# Tuning a minibinder against MutT

The target, DNA mismatch repair protein MutT from Bacillales: MEEWRGAAGVCINEKSELLMVLQGAPDERRTWSVPSGGKELNETFEDCCMREIEEETGYKTEIIKKMKVKKRKYEEYNISAEVHYFLVKIIGGTRSIQDPDQLIHGIAWKNVQEIKELELSFPEDREFLIECIMK

The starting design, a 76-residue minibinder: NETEENQITIFVRSAAKLAFRRLVAMGKDPKNREEAIELFREEVLKVIEEMGINSEALTELIVKRDMIHIEHVIDN

Folding the sequences together gives this model.
Amino acid sequence: MEEWRGAAGVCINEKSELLMVLQGAPDERRTWSVPSGGKELNETFEDCCMREIEEETGYKTEIIKKMKVKKRKYEEYNISAEVHYFLVKIIGGTRSIQDPDQLIHGIAWKNVQEIKELELSFPEDREFLIECIMK
Amino acid sequence: NETEENQITIFVRSAAKLAFRRLVAMGKDPKNREEAIELFREEVLKVIEEMGINSEALTELIVKRDMIHIEHVIDN
């Protein structure tokens, strides 16, 4: 069983909205998620989280705290995924789609009502994300 | 299934981004579209290996989706 490691950022603004990205390959259905990606060998999970947020949204962030670690097995692919979720705060940067590869098609702040209806890349995260906003 | 397939590719979707950055940093100047595609393919494979991905099925999935994306970018 191969192990895959990554990080995701939960960023909530003063209006109780969650920073999300719309993603998908050009010929695939597009879905919403928090900014996330795979950890590189020479970085921490925190570094991975901050790097992926900047790459996908243009925002520079700092880690506030770890929220959870999600582990899931994908039996068909013989892989076990480990994703670390961090609460983050924007400290700089400018909203920018990093689009040379055309995988990110939108950046938006979503409220709880929208998140209830959105087509999520990770539907299993819906309740967790709503709870993050409402706490 | 398709949902799980999408979730896995989201985790590794940065392969094409990193490959592109590396090729630019190395100053590669492909002569034509076919050479550009091959350079991207080779670099994407290196990135996948560096992520610790050893499954042929997962590698083929990631390369296929990244290459479709890369071809679209090159053509536009």

The site on MutT includes an aromatic and hydrophobic patch (W4, Y74, Y77, I79, F122) with R72 nearby, an acidic helix (E52, E55), and loops around P26 and D101. The binder meets it mainly through helices 1 and 3. Every structure and binding outcome here is a computed prediction, with no experimental measurement behind it.

Each step modifies the best design so far and is compared with it. Substitutions are always in the binder, and the contact partners named are the target's.

## Step 1: N6L and R21I

True or false: N6L with R21I strengthens binding.

Result: False; predicted binding is essentially unchanged. In a shifted pose, L6 finds target E28 and T31, while I21 gives up arginine's salt bridge to E55. These helix 1 changes may offset each other, and the starting design stays.

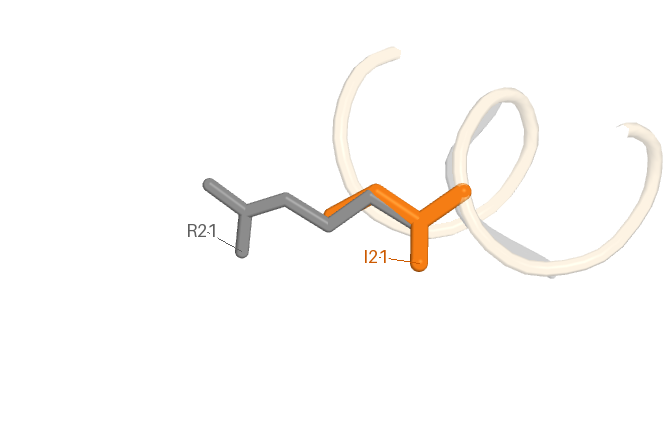
R21I, with the old binder overlaid on the new pose and no target residue near enough to draw; close-ups show old side chains gray, new ones orange and target residues blue. These views use one predicted model apiece and draw its polar contacts as dashes; the description keeps to bonds found in a majority of the models.

## Step 2: K17L and H69R

Should I prioritize K17L with H69R?

Result: No particular reason; predicted binding holds steady. Leucine 17 settles against target D101 and L103, which lysine hardly reached or missed. On helix 3, arginine 69 loses histidine's packing and its hydrogen bond to the D101 backbone. The pose shifts, and neither substitution is kept.

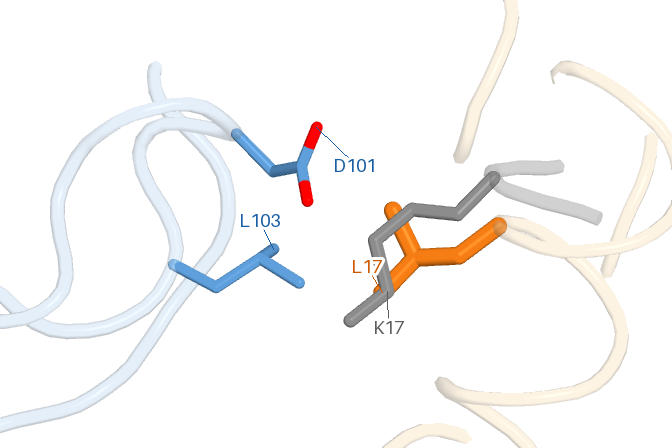
K17L beside target D101 and L103, with the old binder overlaid on the new pose.

## Step 3: F20M and R65F

How should the F20M, R65F variant rank?

Result: Level with the starting design in the prediction. Position 20 lets go of target P100 and position 65 only grazes E28, so neither original contact seems essential. The pair is set aside.

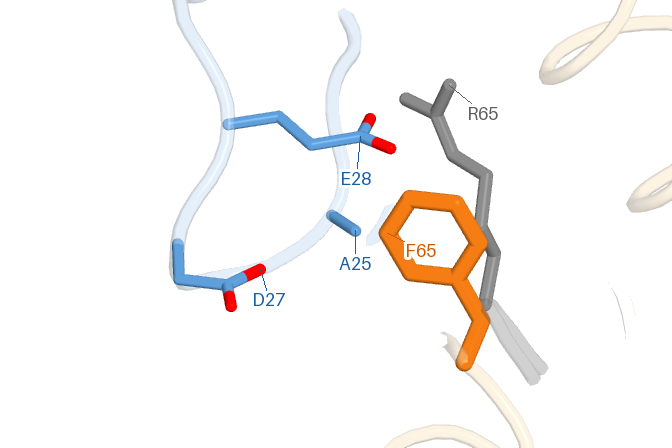
R65F near target A25, D27 and E28.

## Step 4: E5K and F20L

Could E5K with F20L give a tighter hold?

Result: No, the modelled hold stays similar, and neither is kept. Position 5 skims target Y77 with either charge, and leucine 20 trades P100 for neighboring D101.

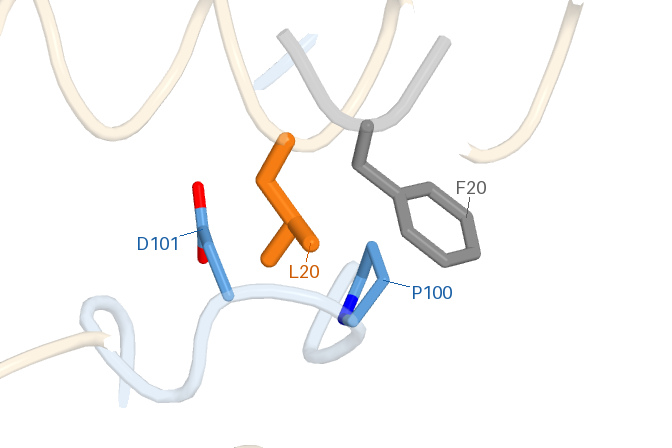
F20L beside target P100 and D101.

## Step 5: N6D and I68K

Does binding get worse or better with N6D and I68K?

Result: Worse, the prediction says, and the binder can no longer be placed reliably. Neither original residue had a stable target contact, so the contacts cannot explain the drop.

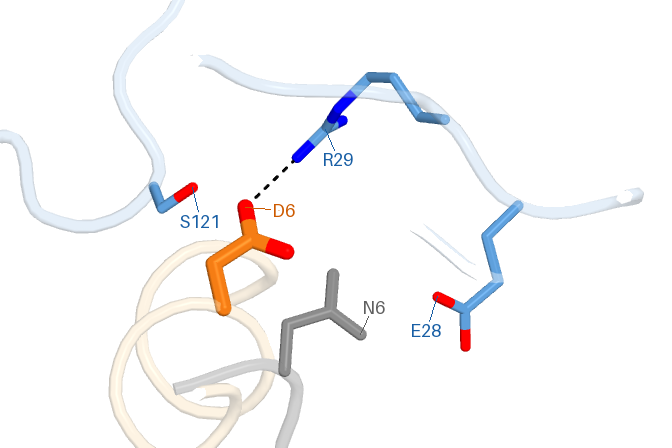
N6D near target E28, R29 and S121.

## Step 6: I8K and I68V

True or false: I8K with I68V strengthens binding.

Result: False; predicted binding weakens and the pose becomes uncertain. Binder I8 nestled among target Y74, Y77 and I79, where a charge is plausibly unwelcome. Position 68 had no lasting contact, but its effect cannot be separated.

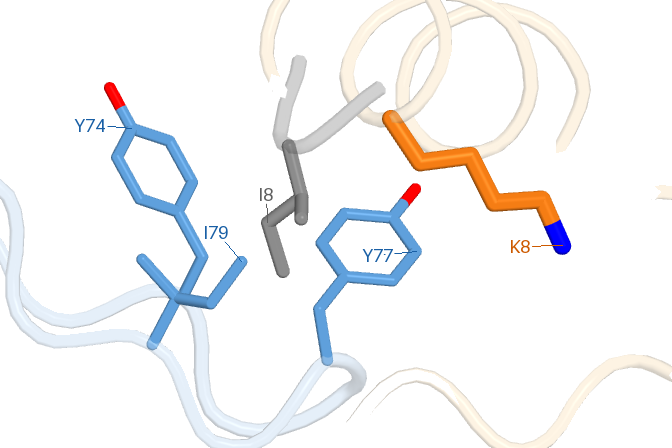
I8K among target Y74, Y77 and I79.

## Step 7: I10M and N54M

Should I prioritize I10M with N54M?

Result: No; predicted binding falls, with no dependable pose. Binder I10 lay against target Q23, S121 and F122, and loop residue N54 made a backbone hydrogen bond to target E2. Either substitution could be responsible.

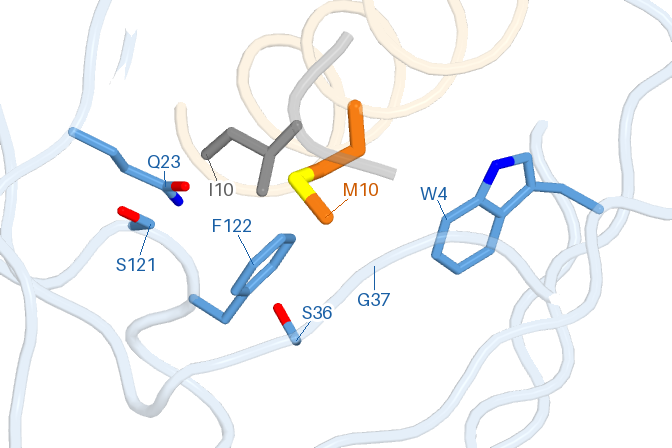
I10M near target W4, Q23, S121 and F122.

## Step 8: L18G and H69Q

How should the L18G, H69Q variant rank?

Result: Above the starting design in predicted binding, so both carry forward. Glycine 18 all but abandons leucine's contact with target E40. Glutamine 69 keeps the hydrogen bond to the D101 backbone and rests on A25 and L103. Removing bulk may let the binder reseat: the pose shifts, and binder R21 gains a salt bridge to D101.

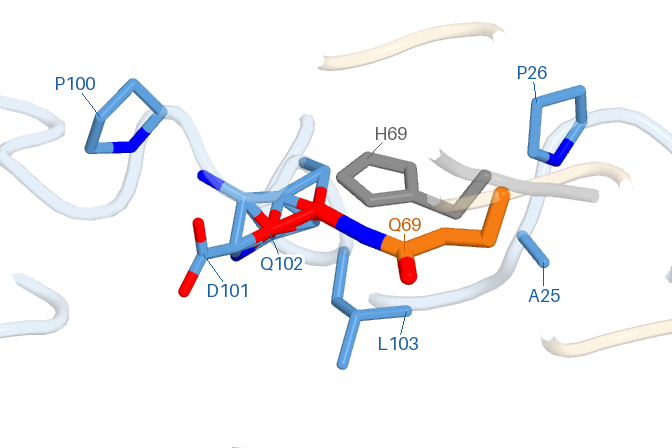
H69Q among target A25, P26, D101 and L103.

## Step 9: R21Q and I70F

Could R21Q with I70F give a tighter hold?

Result: Yes, a much tighter predicted hold, and both are kept. Glutamine 21 lies on target P100, shedding arginine's salt bridges to E55 and D101 but also its closeness to positive R51. Binder K17 now pairs with E52 and E55, though it too nears R51. Position 70 has no steady target contact before or after, so any effect there is presumably indirect.

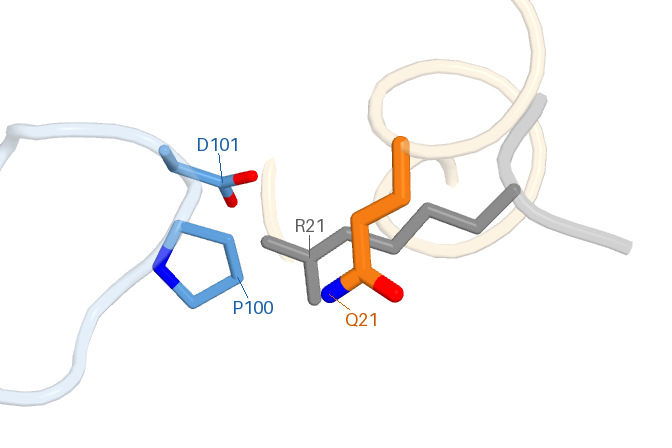
R21Q beside target P100 and D101, with the old binder overlaid on the new pose.

## Step 10: Q7N and N54Q

Does binding get worse or better with Q7N and N54Q?

Result: Worse, by prediction. The shorter asparagine 7 still hydrogen-bonds to target Y74 and the S121 backbone but loses R72 and E124, suggesting that reach matters. Position 54 had only a faint contact to lose.

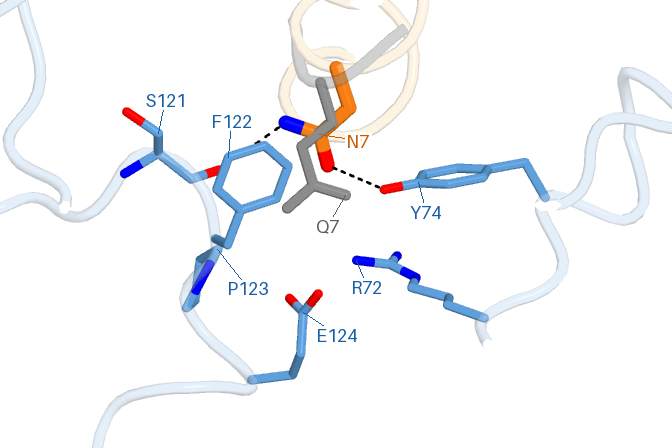
Q7N among target R72, Y74, S121 and E124.

## Step 11: Q21R and Q69H

True or false: Q21R with Q69H strengthens binding.

Result: True, predicted binding improves, and both reversions carry forward. Arginine 21 leaves glutamine's spot on target P100 for a salt bridge to D101, now without crowding R51. Histidine 69 makes the same contacts as glutamine. The salt bridge may help, but it is not tested alone.

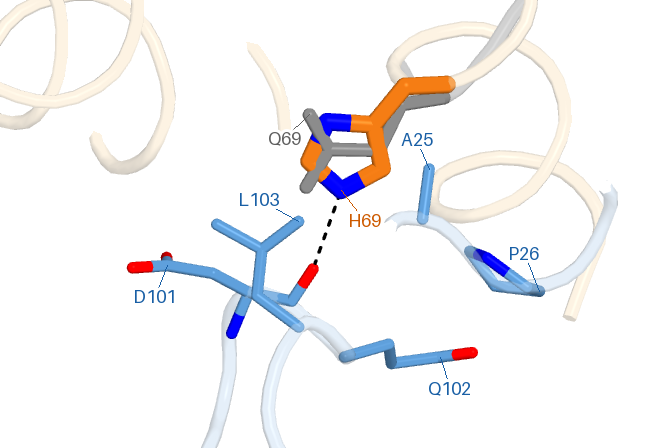
Q69H among target A25, D101 and L103.

## Step 12: F11Y and R21A

Should I prioritize F11Y with R21A?

Result: No particular reason; expected binding is unchanged, and neither is kept. Tyrosine 11 preserves the packing on target W4, Y74, A81 and F122 and adds a hydrogen bond to Y74. Alanine 21 loses the D101 salt bridge, which is either dispensable or compensated here.

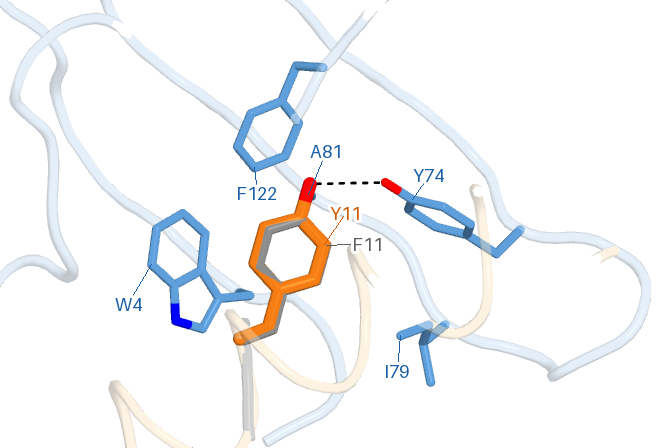
F11Y among target W4, Y74, A81 and F122.

## Step 13: I10M and G18L

How should the I10M, G18L variant rank?

Result: Far below the best design so far in predicted binding. Methionine 10 adds target W4 to its F122 contact, and leucine 18 merely brushes E40. The pose shifts, pulling binder E4 and Q7 off target R72. I10M also fared poorly in step 7, but restored bulk at 18 may share the blame.

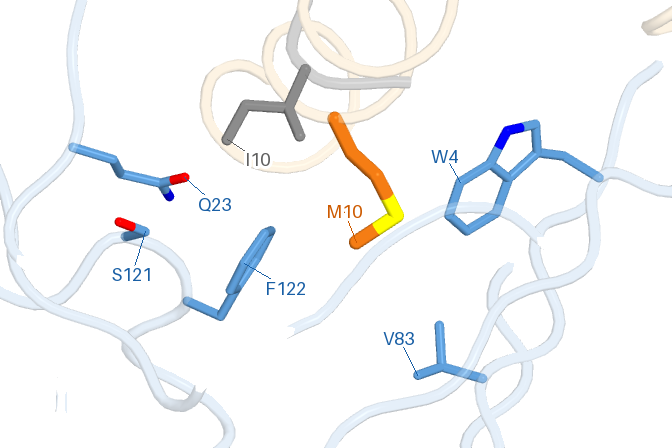
I10M near target W4, Q23 and F122.

## Step 14: G52W and H69L

Could G52W with H69L give a tighter hold?

Result: No, the modelled hold is much looser, and the pose moves. Tryptophan in the binder's loop loses glycine's backbone hydrogen bond to target N78, perhaps because the loop needs flexibility. Leucine 69 cannot hydrogen-bond through its side chain and leaves A25, D101 and L103.

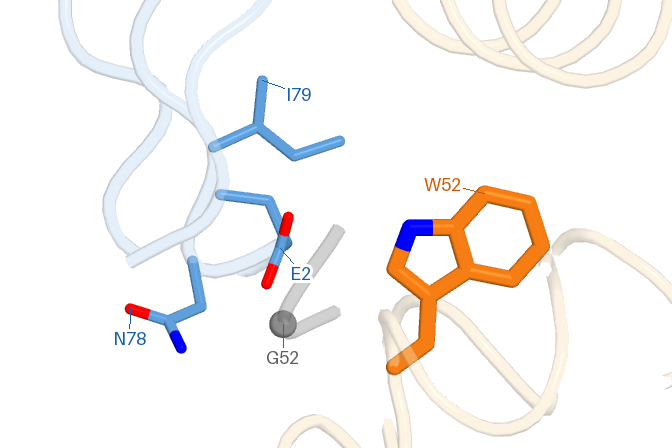
G52W near target E2, N78 and I79.

## Step 15: E4Q and R13F

Does binding get worse or better with E4Q and R13F?

Result: Worse, in the model. Glutamine 4 stays on target Y74 but loses the R72 salt bridge. Phenylalanine 13 packs against D101 and L103 but forfeits arginine's bridge to E28. The added packing apparently cannot replace the charge pairing.

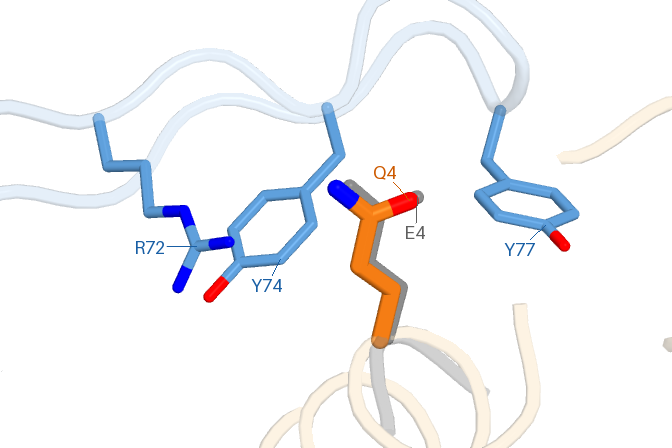
E4Q beside target R72, Y74 and Y77.

## Step 16: E4R and M51F

True or false: E4R with M51F strengthens binding.

Result: False; predicted binding is far weaker. Arginine 4 gains a salt bridge to target E76 but puts positive charge beside R72, which also loses its hydrogen bond with binder Q7. Phenylalanine 51, on helix 2, keeps target W4 and I79 and adds E2. Repulsion is the likelier cause, though not isolated.

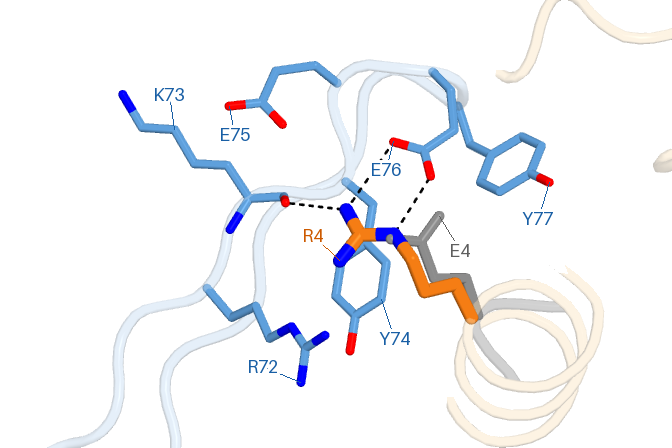
E4R near target R72, K73, Y74 and E76.

## Step 17: E5M and H69V

Should I prioritize E5M with H69V?

Result: No; predicted binding falls sharply. Methionine 5 makes fuller contact with target Y77. Valine 69 retains A25 and L103 but loses the hydrogen bond to the D101 backbone. Together with step 14, this suggests that position 69 prefers a polar side chain.

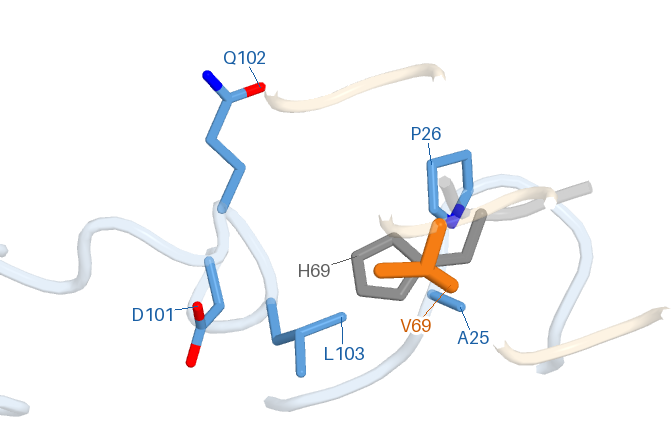
H69V among target A25, D101 and L103.

## Step 18: N1K and E4D

How should the N1K, E4D variant rank?

Result: Level with the best design so far in predicted binding, so neither is kept. Position 1 stays on the fringe of target E76 and Y77. Aspartate 4 preserves the R72 salt bridge and Y74 packing, suggesting that charge matters more than length there.

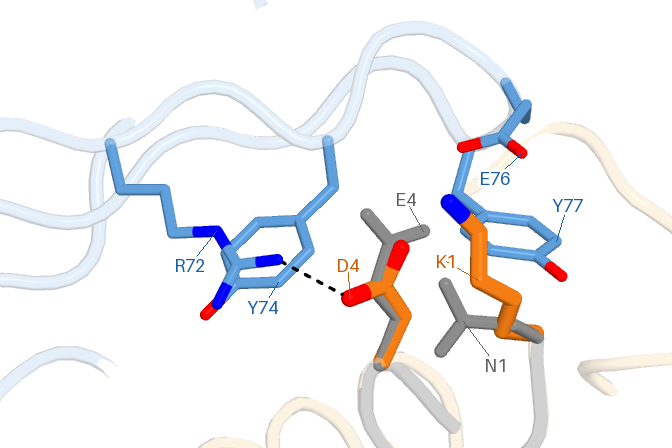
E4D and N1K near target R72, Y74, E76 and Y77.

## Step 19: F11Y and H72F

Could F11Y with H72F give a tighter hold?

Result: No, the predicted hold is much looser. Tyrosine 11 again adds a hydrogen bond to target Y74, while phenylalanine 72 loses histidine's packing on P26 and hydrogen bond to Q102. Since F11Y was tolerated in step 12, H72F is the main suspect.

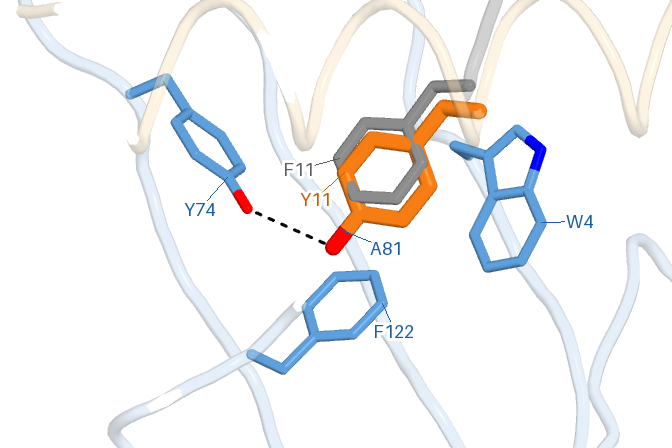
F11Y among target W4, Y74, A81 and F122.

## The final design

The best design overall comes from step 11: NETEENQITIFVRSAAKGAFRRLVAMGKDPKNREEAIELFREEVLKVIEEMGINSEALTELIVKRDMIHFEHVIDN

It has a confidently modelled interface and is predicted to bind far better than the start. After the reversions, only L18G and I70F remain. Neither residue has a steady target contact, so they may act through the binder's shape or seating, and neither was tested alone.

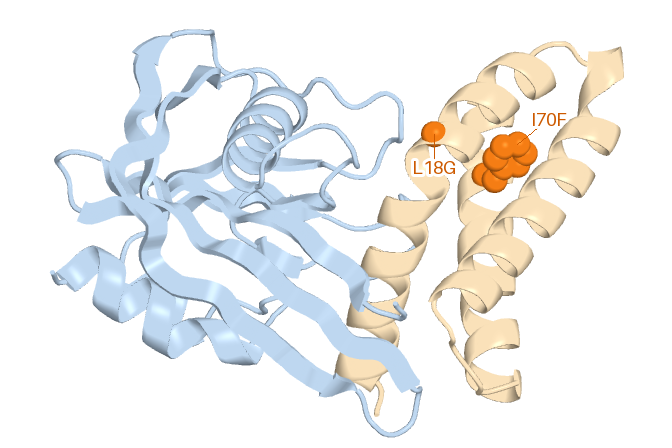
The final complex, with the target pale blue, the binder pale orange and side chains that differ from the start as orange spheres.

## What MutT wants from a binder

The predictions favor a helix 1 that lays hydrophobic I8 and I10 and aromatic F11 on the target's patch of W4, Y74, Y77, I79 and F122. Beside them, they favor an acid at position 4 for target R72 and a glutamine at 7 to reach R72 and E124. Binder R13, K17 and R21 pair with target acids, though position 21 is forgiving.

On helix 3, the models favor histidine or glutamine at 69 to meet the target's D101 backbone, and histidine at 72 for P26 and Q102. Glycines at 18 and 52 and phenylalanine at 70 look worth keeping.

Because the substitutions came in pairs, the warnings are inferences. The predictions argue against lysine at 8, methionine at 10, a shorter side chain at 7, losing the negative charge at 4, bulk at 52, and hydrophobic replacements at 69 or 72.